The starting design is a 69-residue minibinder of three helices, set against a DUF116 domain-containing protein from an unclassified Candidatus Margulisiibacteriota bacterium. Every structure and binding outcome here comes from prediction, and nothing has been measured.

Target sequence: MRKFLFLPHCLRNVGVCKALLDEEGYKCVRCGQCKITEITEDALTQGFIVYIVPGASMVKKIFSTLSVTDEDLIIGVACEAELKDLRKNFISNKFNPKNKIAVVLDKDGCVNTDISLSKISKHLKA

Starting binder sequence: PTAFDRLMALMGNMSEADSDRAADDMMDLYEEIEAEEGVDIFNISEATFDRLAAKYDRKFQALVDRALN

Structure prediction before any mutation:
Amino acid sequence: MRKFLFLPHCLRNVGVCKALLDEEGYKCVRCGQCKITEITEDALTQGFIVYIVPGASMVKKIFSTLSVTDEDLIIGVACEAELKDLRKNFISNKFNPKNKIAVVLDKDGCVNTDISLSKISKHLKA
Amino acid sequence: PTAFDRLMALMGNMSEADSDRAADDMMDLYEEIEAEEGVDIFNISEATFDRLAAKYDRKFQALVDRALN
């Protein structure tokens, strides 16, 4: 069983973020300038593979490229605008909802959003 | 197996077009369940999902029947 965490790009501190974007998302350098560093470090300690993505279309491509299956644990974090597309990606990949988790951000918008760390960390220990 | 389990198996053996249509139907049913139960299907325990799959078995069976049509 593989464990995946998908974080949205809008959690980035856009003004200072040095992460380069490629076909697997933003490559976090763990600089400590936003919550992505702390979330990523906790997730890596728990054995997760972490992606930071610009939207649901890249998530869909990653699911296909890695041949993600019903047995894989997926936690996806999204703003409300992207949440419906994330849920559709789970359903269209025929995933059982038991190990596919969709978490909504605490703050609306597409730039410098926020989330309580406990909303994510409770799923990392499952 | 529940009707949910049968539907998931059927979706695995469909064409992409048929599977996409079944996924849209399943999303509509998930939204109905979420509204009635006050839950988020993709943020509940396995035990809670199993209970809901059993409670809504007839509605999942209707989707199975549609997929076989």
């Amino acid at each position: 069983m593989r464990k995946f965490l998908f974080l949205p790009h809008c959690l980035r501190n856009v003004g200072v973020c040095k992460a380069l974007l490629d076909e697997e998302g933003y490559k976090c350098v763990r600089c400590g300038q936003c919550k992505i560093t702390e979330i990523t470090e906790d997730a890596l300690t728990q054995g997760f593979i972490v992606y930071i993505v610009p939207g649901a279309s890249m998530v869909k491509k990653i699911f296909s490229t890695l041949s993600v299956t019903d047995e894989d644990l997926i936690i996806g974090v999204a703003c409300e605008a992207e949440l419906k597309d994330l849920r559709k990606n789970f359903i269209s990949n025929k995933f059982n909802p038991k190990n596919k988790i969709a978490v909504v951000l605490d703050k609306d918008g597409c730039v410098n959003t926020d989330i309580s760390l406990s909303k994510i960390s409770k799923h990392l220990k499952a | 197996p529940t009707a949910f389990d049968r539907l998931m198996a059927l979706m695995g053996n469909m064409s992409e077009a048929d599977s996409d249509r079944a996924a849209d139907d399943m999303m509509d049913l998930y939204e109905e369940i979420e509204a009635e139960e006050g839950v988020d299907i993709f943020n509940i325990s396995e035990a809670t999902f199993d209970r809901l799959a059993a409670k809504y078995d007839r509605k999942f069976q209707a989707l199975v029947d549609r997929a076989l049509n």

The binder sits over a target helix bearing K84, R87, K88, F90 and I91, and over the loop that follows it. Binder helix 2 lays A23, M26, M27 and Y30 against target I91, while its acidic D24, E31 and E34 pair with target K88, K84 and R87, respectively. Its S19 hydrogen-bonds to target K94.

From the binder loop after helix 2, D40 also pairs with R87, I41 rests on P97 and N43 hydrogen-bonds to H123. F42 lies among target R87, F90, I91, P97 and K100, with its backbone hydrogen-bonded to that of A102. Binder helices 1 and 3 cover the target loop from K94 to K98, where binder E46 and D50 form salt bridges with K98.

## Round 1: positions 8, 19, 31 and 50

Together, M8N, S19Q, E31Q and D50W are predicted to be tolerated, with little net change, and the starting design is kept. Binder N8 stays against target K94 and hydrogen-bonds to the backbone of F95. Q19 loses the hydrogen bond to K94, Q31 gives up the salt bridge to K84, and W50 trades the one to K98 for contact with P97.

Elsewhere, binder F4 and F42 reach target F95 and D20 pairs with K88, while I41 leaves P97 and F42 leaves P97 and K100. The gains and losses may roughly cancel.

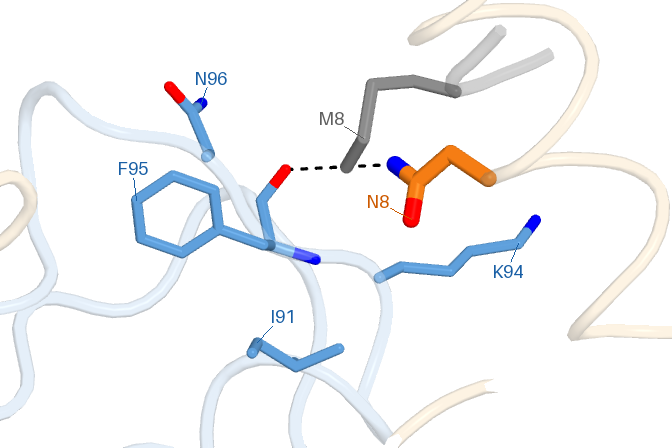
M8N beside target I91, K94, F95 and N96, with the old side chain in gray, the new one in orange and target residues in blue. Here and below, any dashes link polar atoms that lie close in one sampled model; the text follows the consensus of the predictions, so the two can differ.

## Round 2: position 41

I41L gives a poorer predicted binder and is set aside. The original isoleucine rests on target P97, but with leucine the binder cannot be placed reliably. Leucine branches one carbon farther from the backbone and may fit this arrangement less well, though there are no new contacts to confirm it.

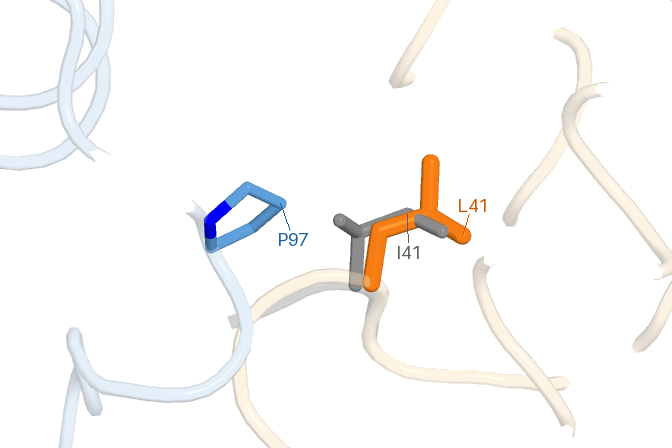
I41L near target P97.

## Round 3: positions 8, 31, 46 and 49

The combination of M8L, E31N, E46D and F49Y is predicted to be damaging, so the starting design stays. The original residues cover target K94, F95, P97 and K98, and the two glutamates form salt bridges with K84 and K98. The mutant has no dependable bound arrangement. Removing one charge and shortening another side chain could weaken those pairings, but no single mutation can be blamed.

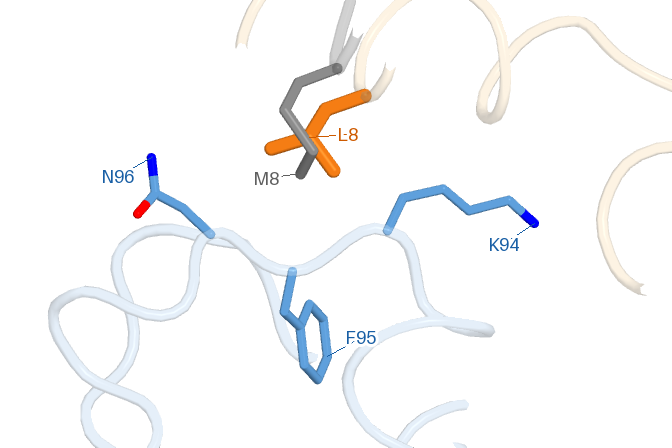
M8L with target K94, F95 and N96.

## Round 4: positions 19, 30, 50 and 66

With S19E, Y30F, D50N and R66K, the design is expected to be a much stronger binder, and it becomes the best design so far. Binder E19 lies against target S92 and hydrogen-bonds to it, replacing the serine's bond to K94. F30 keeps I91 and also reaches F95, plausibly because a ring without a hydroxyl suits this nonpolar patch. N50 loses the salt bridge to K98, and position 66 has no lasting contact before or after.

The surrounding shifts match round 1: binder F4 and F42 gain F95, D20 gains K88, I41 leaves P97, and F42 leaves P97 and K100. Since round 1 brought no predicted benefit, these shifts alone seem insufficient. The credit belongs to the mutations as a set.

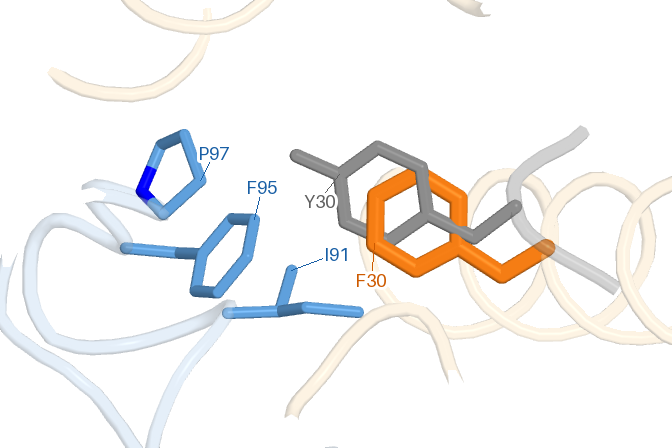
Y30F with target I91, F95 and P97.

## Round 5: position 41

On this new background, I41L is predicted to be advantageous and is carried forward into the best design so far. Isoleucine and leucine both only graze target F95, so the contacts do not explain the gain. The same mutation was unfavorable in round 2, when I41 rested on P97. A substitution's effect can depend on the design around it.

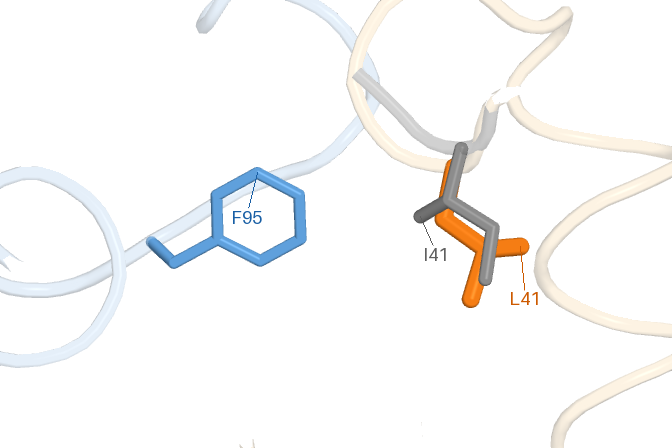
I41L beside target F95.

## Round 6: position 26

M26L is expected to make a weaker binder and is not kept. Leucine still meets target I91, as methionine does, but binder M11 loses its own contact with I91. The branched side chain may disturb how helices 1 and 2 gather around that residue.

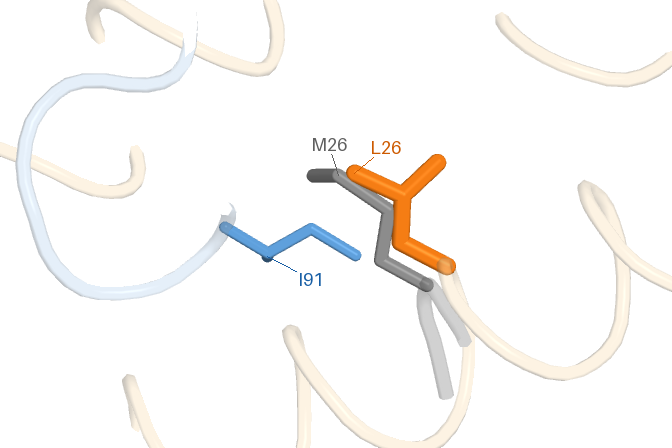
M26L next to target I91.

## Round 7: position 42

F42E is predicted to be severely damaging and is discarded. In the best design so far, F42 nestles among target R87, F90, I91, F95 and A102. With glutamate, no trustworthy complex emerges. Despite the positive R87 nearby, the pocket is largely nonpolar, and a carboxylate would probably pay heavily for shedding water there.

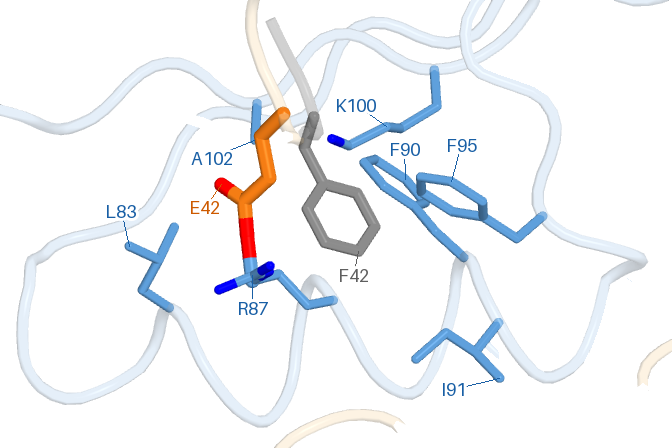
F42E among target L83, R87, F90, I91, F95, K100 and A102.

## Round 8: position 43

N43M yields a far poorer predicted binder, and asparagine stays. Binder N43 only brushes target I101, A102 and H123, whereas methionine settles against H123. However, binder E19 loses its hold on S92, and F30 loses F95. The new local contact may come at the price of shifting the whole binder.

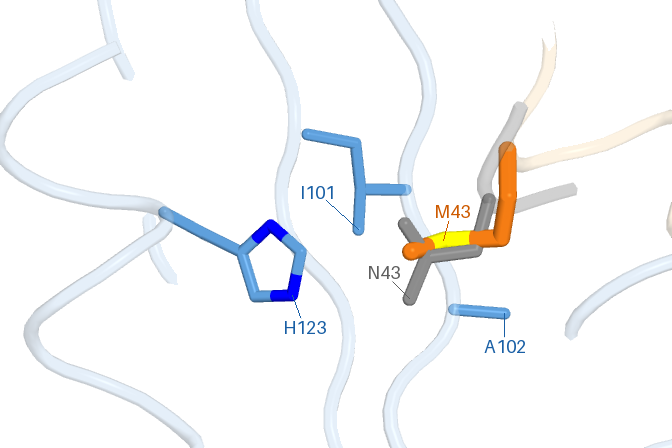
N43M near target I101, A102 and H123.

## Round 9: position 30

F30M is predicted to be tolerated, leaving binding about level, and the best design so far keeps phenylalanine. Methionine holds on to target I91 but not F95, and binder F42 no longer rests against A102. This suggests that a flexible nonpolar side chain can serve here and that an aromatic ring is not essential.

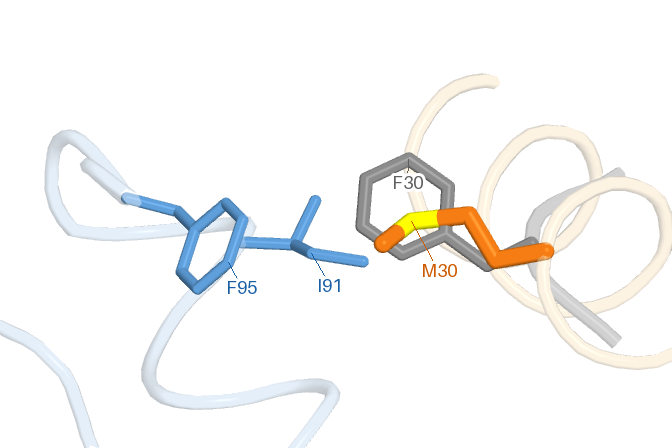
F30M with target I91 and F95.

## Round 10: position 42

The F42Y design is expected to be a much weaker binder and is dropped. Tyrosine keeps the phenylalanine's contacts with target R87, F90, I91, F95 and A102, including the backbone hydrogen bond, but binder E34 loses its salt bridge to R87. The added hydroxyl may be hard to accommodate and may unsettle the arginine. Touching the same residues does not guarantee an equally good fit.

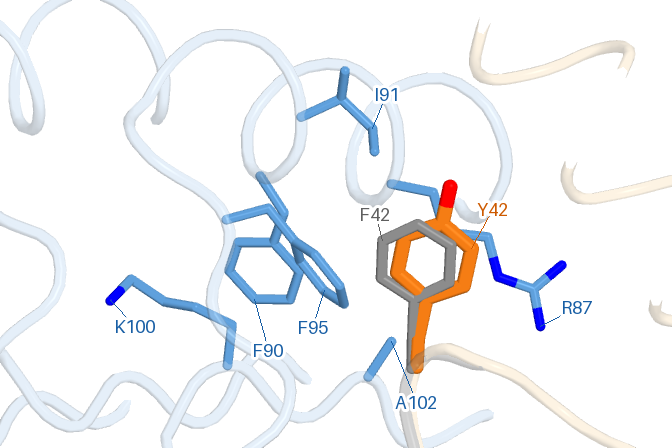
F42Y among target R87, F90, I91, F95, K100 and A102.

## Round 11: positions 34, 43, 46 and 49

E34S, N43M, E46M and F49Y together are predicted to be highly damaging, and none is kept. Beforehand, binder E34 pairs with target R87, E46 lies along K98, and F49 covers F95 and P97. Afterward, the binder's position is uncertain. N43M was already very unfavorable alone, and serine cannot form the salt bridge, but the individual effects cannot be separated.

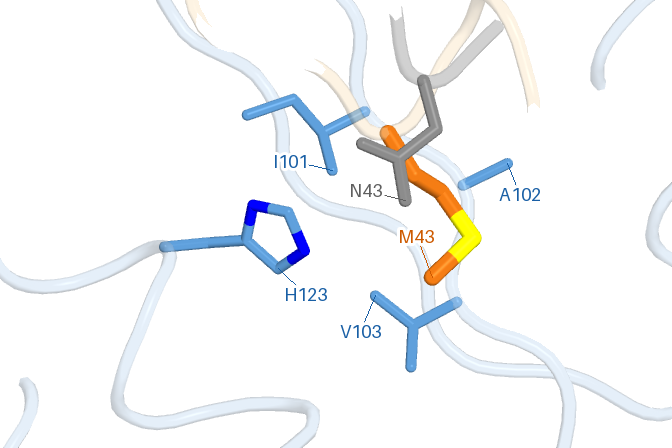
N43M with target I101, A102, V103 and H123.

## Round 12: positions 16, 24, 41 and 42

A much poorer predicted binder results from E16Y, D24E, L41M and F42M, so the best design so far stands. Binder Y16 gains a hydrogen bond to target K60, E24 preserves the salt bridge to K88, and M41 skims R87 instead of F95. M42 keeps R87, F90, I91 and the backbone bond to A102, but loses its nonpolar contact with F95 and A102. Binder E19 also loses its hydrogen bond to S92. An underfilled pocket is one plausible cause, though F42M is not tested alone.

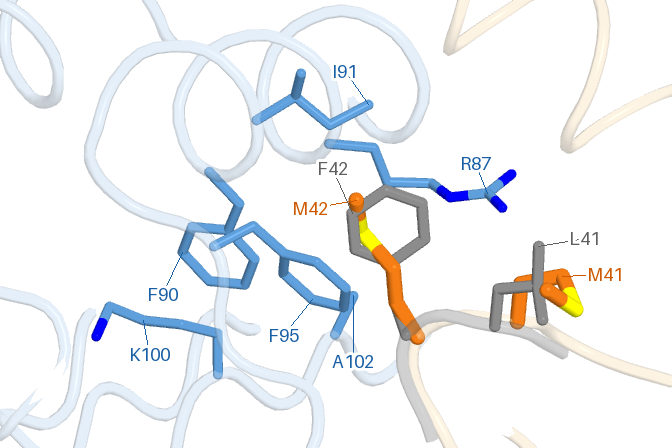
F42M and L41M with target R87, F90, I91, F95, K100 and A102.

## Round 13: positions 20, 24, 34 and 42

Combining D20S, D24E, E34Y and F42W is expected to make a far weaker binder, and the set is rejected. No reliable placement is found. The mutations remove the charges that binder D20 and E34 offer to target K88 and R87, and put a larger ring at the pocket that F42 fills. Lost charge pairing and crowding could both contribute.

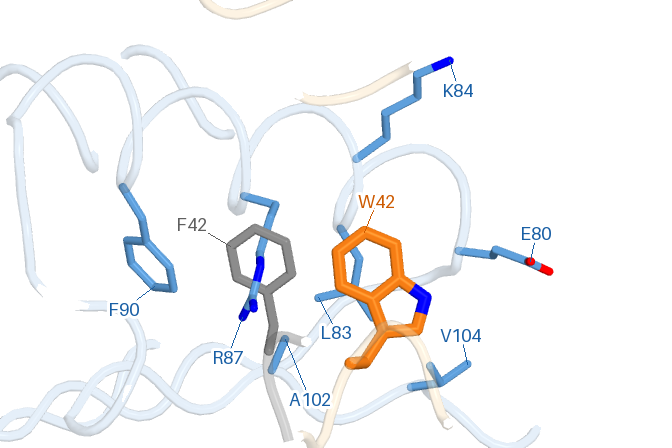
F42W among target L83, K84, R87, F90, A102 and V104.

## Round 14: positions 41 to 44

Rewriting the binder loop with L41G, F42M, N43F and I44L is predicted to be very damaging, and the existing loop is retained. Of the original residues, only F42 engages the target closely, while its neighbors lightly touch F95, P97 and the region around A102. The mutant's binding mode is unresolved. Losing the F42 ring and adding a flexible glycine may both undermine the loop's fit.

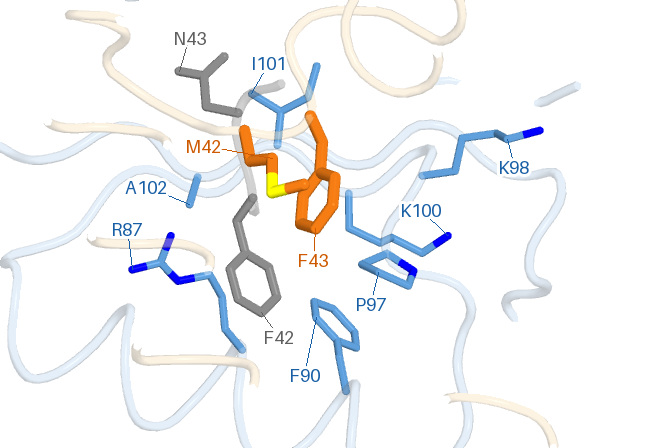
F42M and N43F near target R87, F90, P97, K100, I101 and A102.

## Round 15: position 8

M8F makes a markedly poorer predicted binder and is not adopted. Phenylalanine lies against target K94 and F95 just as methionine does, while binder E19 loses its hydrogen bond to S92. The rigid, bulky ring may nudge the binder out of position, although the contacts hardly account for so large a drop.

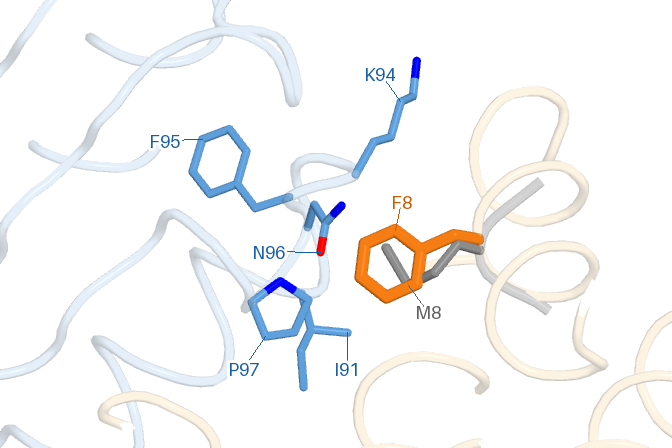
M8F beside target I91, K94, F95, N96 and P97.

## Round 16: position 30

F30Y is predicted to be strongly damaging, so phenylalanine remains. F30 lies against target I91 and F95, whereas the tyrosine variant cannot be positioned with confidence. Since methionine was tolerated, the hydroxyl is the likely problem, through either its polarity or its added length. This reversal supports a role for Y30F in round 4, although the background now differs.

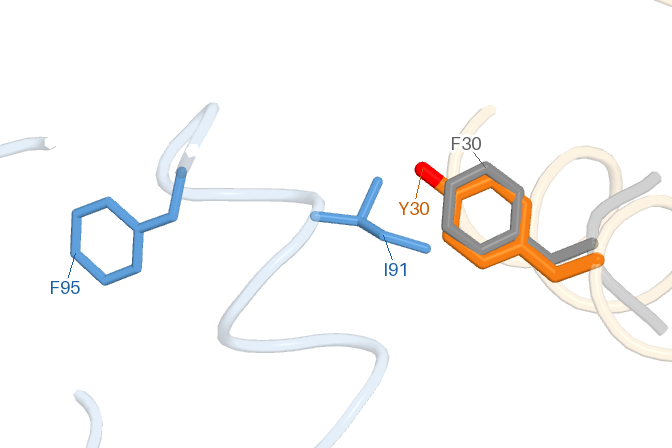
F30Y with target I91 and F95.

## The resulting design

The overall best design is the one from round 5, carrying S19E, Y30F, I41L, D50N and R66K. It is expected to be a much stronger binder than the starting design, and its interface is modelled with confidence.

Final binder sequence: PTAFDRLMALMGNMSEADEDRAADDMMDLFEEIEAEEGVDLFNISEATFNRLAAKYDRKFQALVDKALN

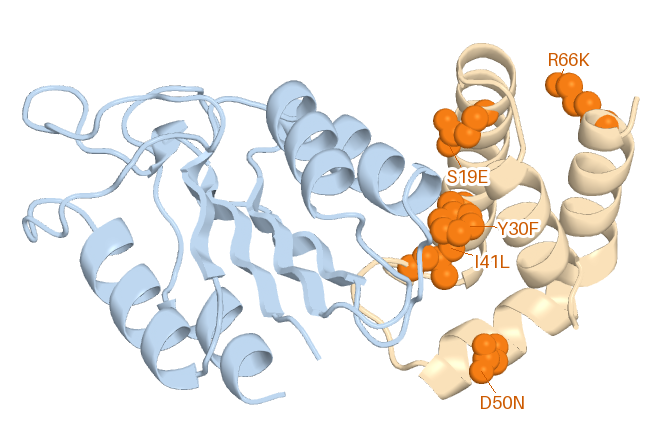
The whole final complex, with the target in pale blue, the binder in pale orange and the side chains that differ from the start as orange spheres.

## What this target wants

The predictions favor nonpolar cover over target F90, I91 and F95. Binder F42 is central, filling the pocket beside R87 while its backbone bonds to A102. Glutamate and tyrosine each fare badly there, as do the combinations containing methionine or tryptophan. Position 30 suits phenylalanine or methionine, but not tyrosine. Methionine is preferred over phenylalanine at position 8 and over leucine at 26, and binder F4, M11, M27 and F49 complete the cover.

Around this patch, the favored design meets positive target residues with acidic side chains: D20 and D24 for K88, E31 for K84, and E34 and D40 for R87. None is tested alone, and the salt bridge from position 50 to K98 appears dispensable. Binder E19 hydrogen-bonds to target S92, a link missing from several much weaker predicted binders.

In the binder loop, the predictions favor asparagine over methionine at 43, and leucine at 41 only once the round 4 mutations are present. They argue against adding polar groups to the central aromatic rings, or adding bulk for a local contact at the expense of the wider fit.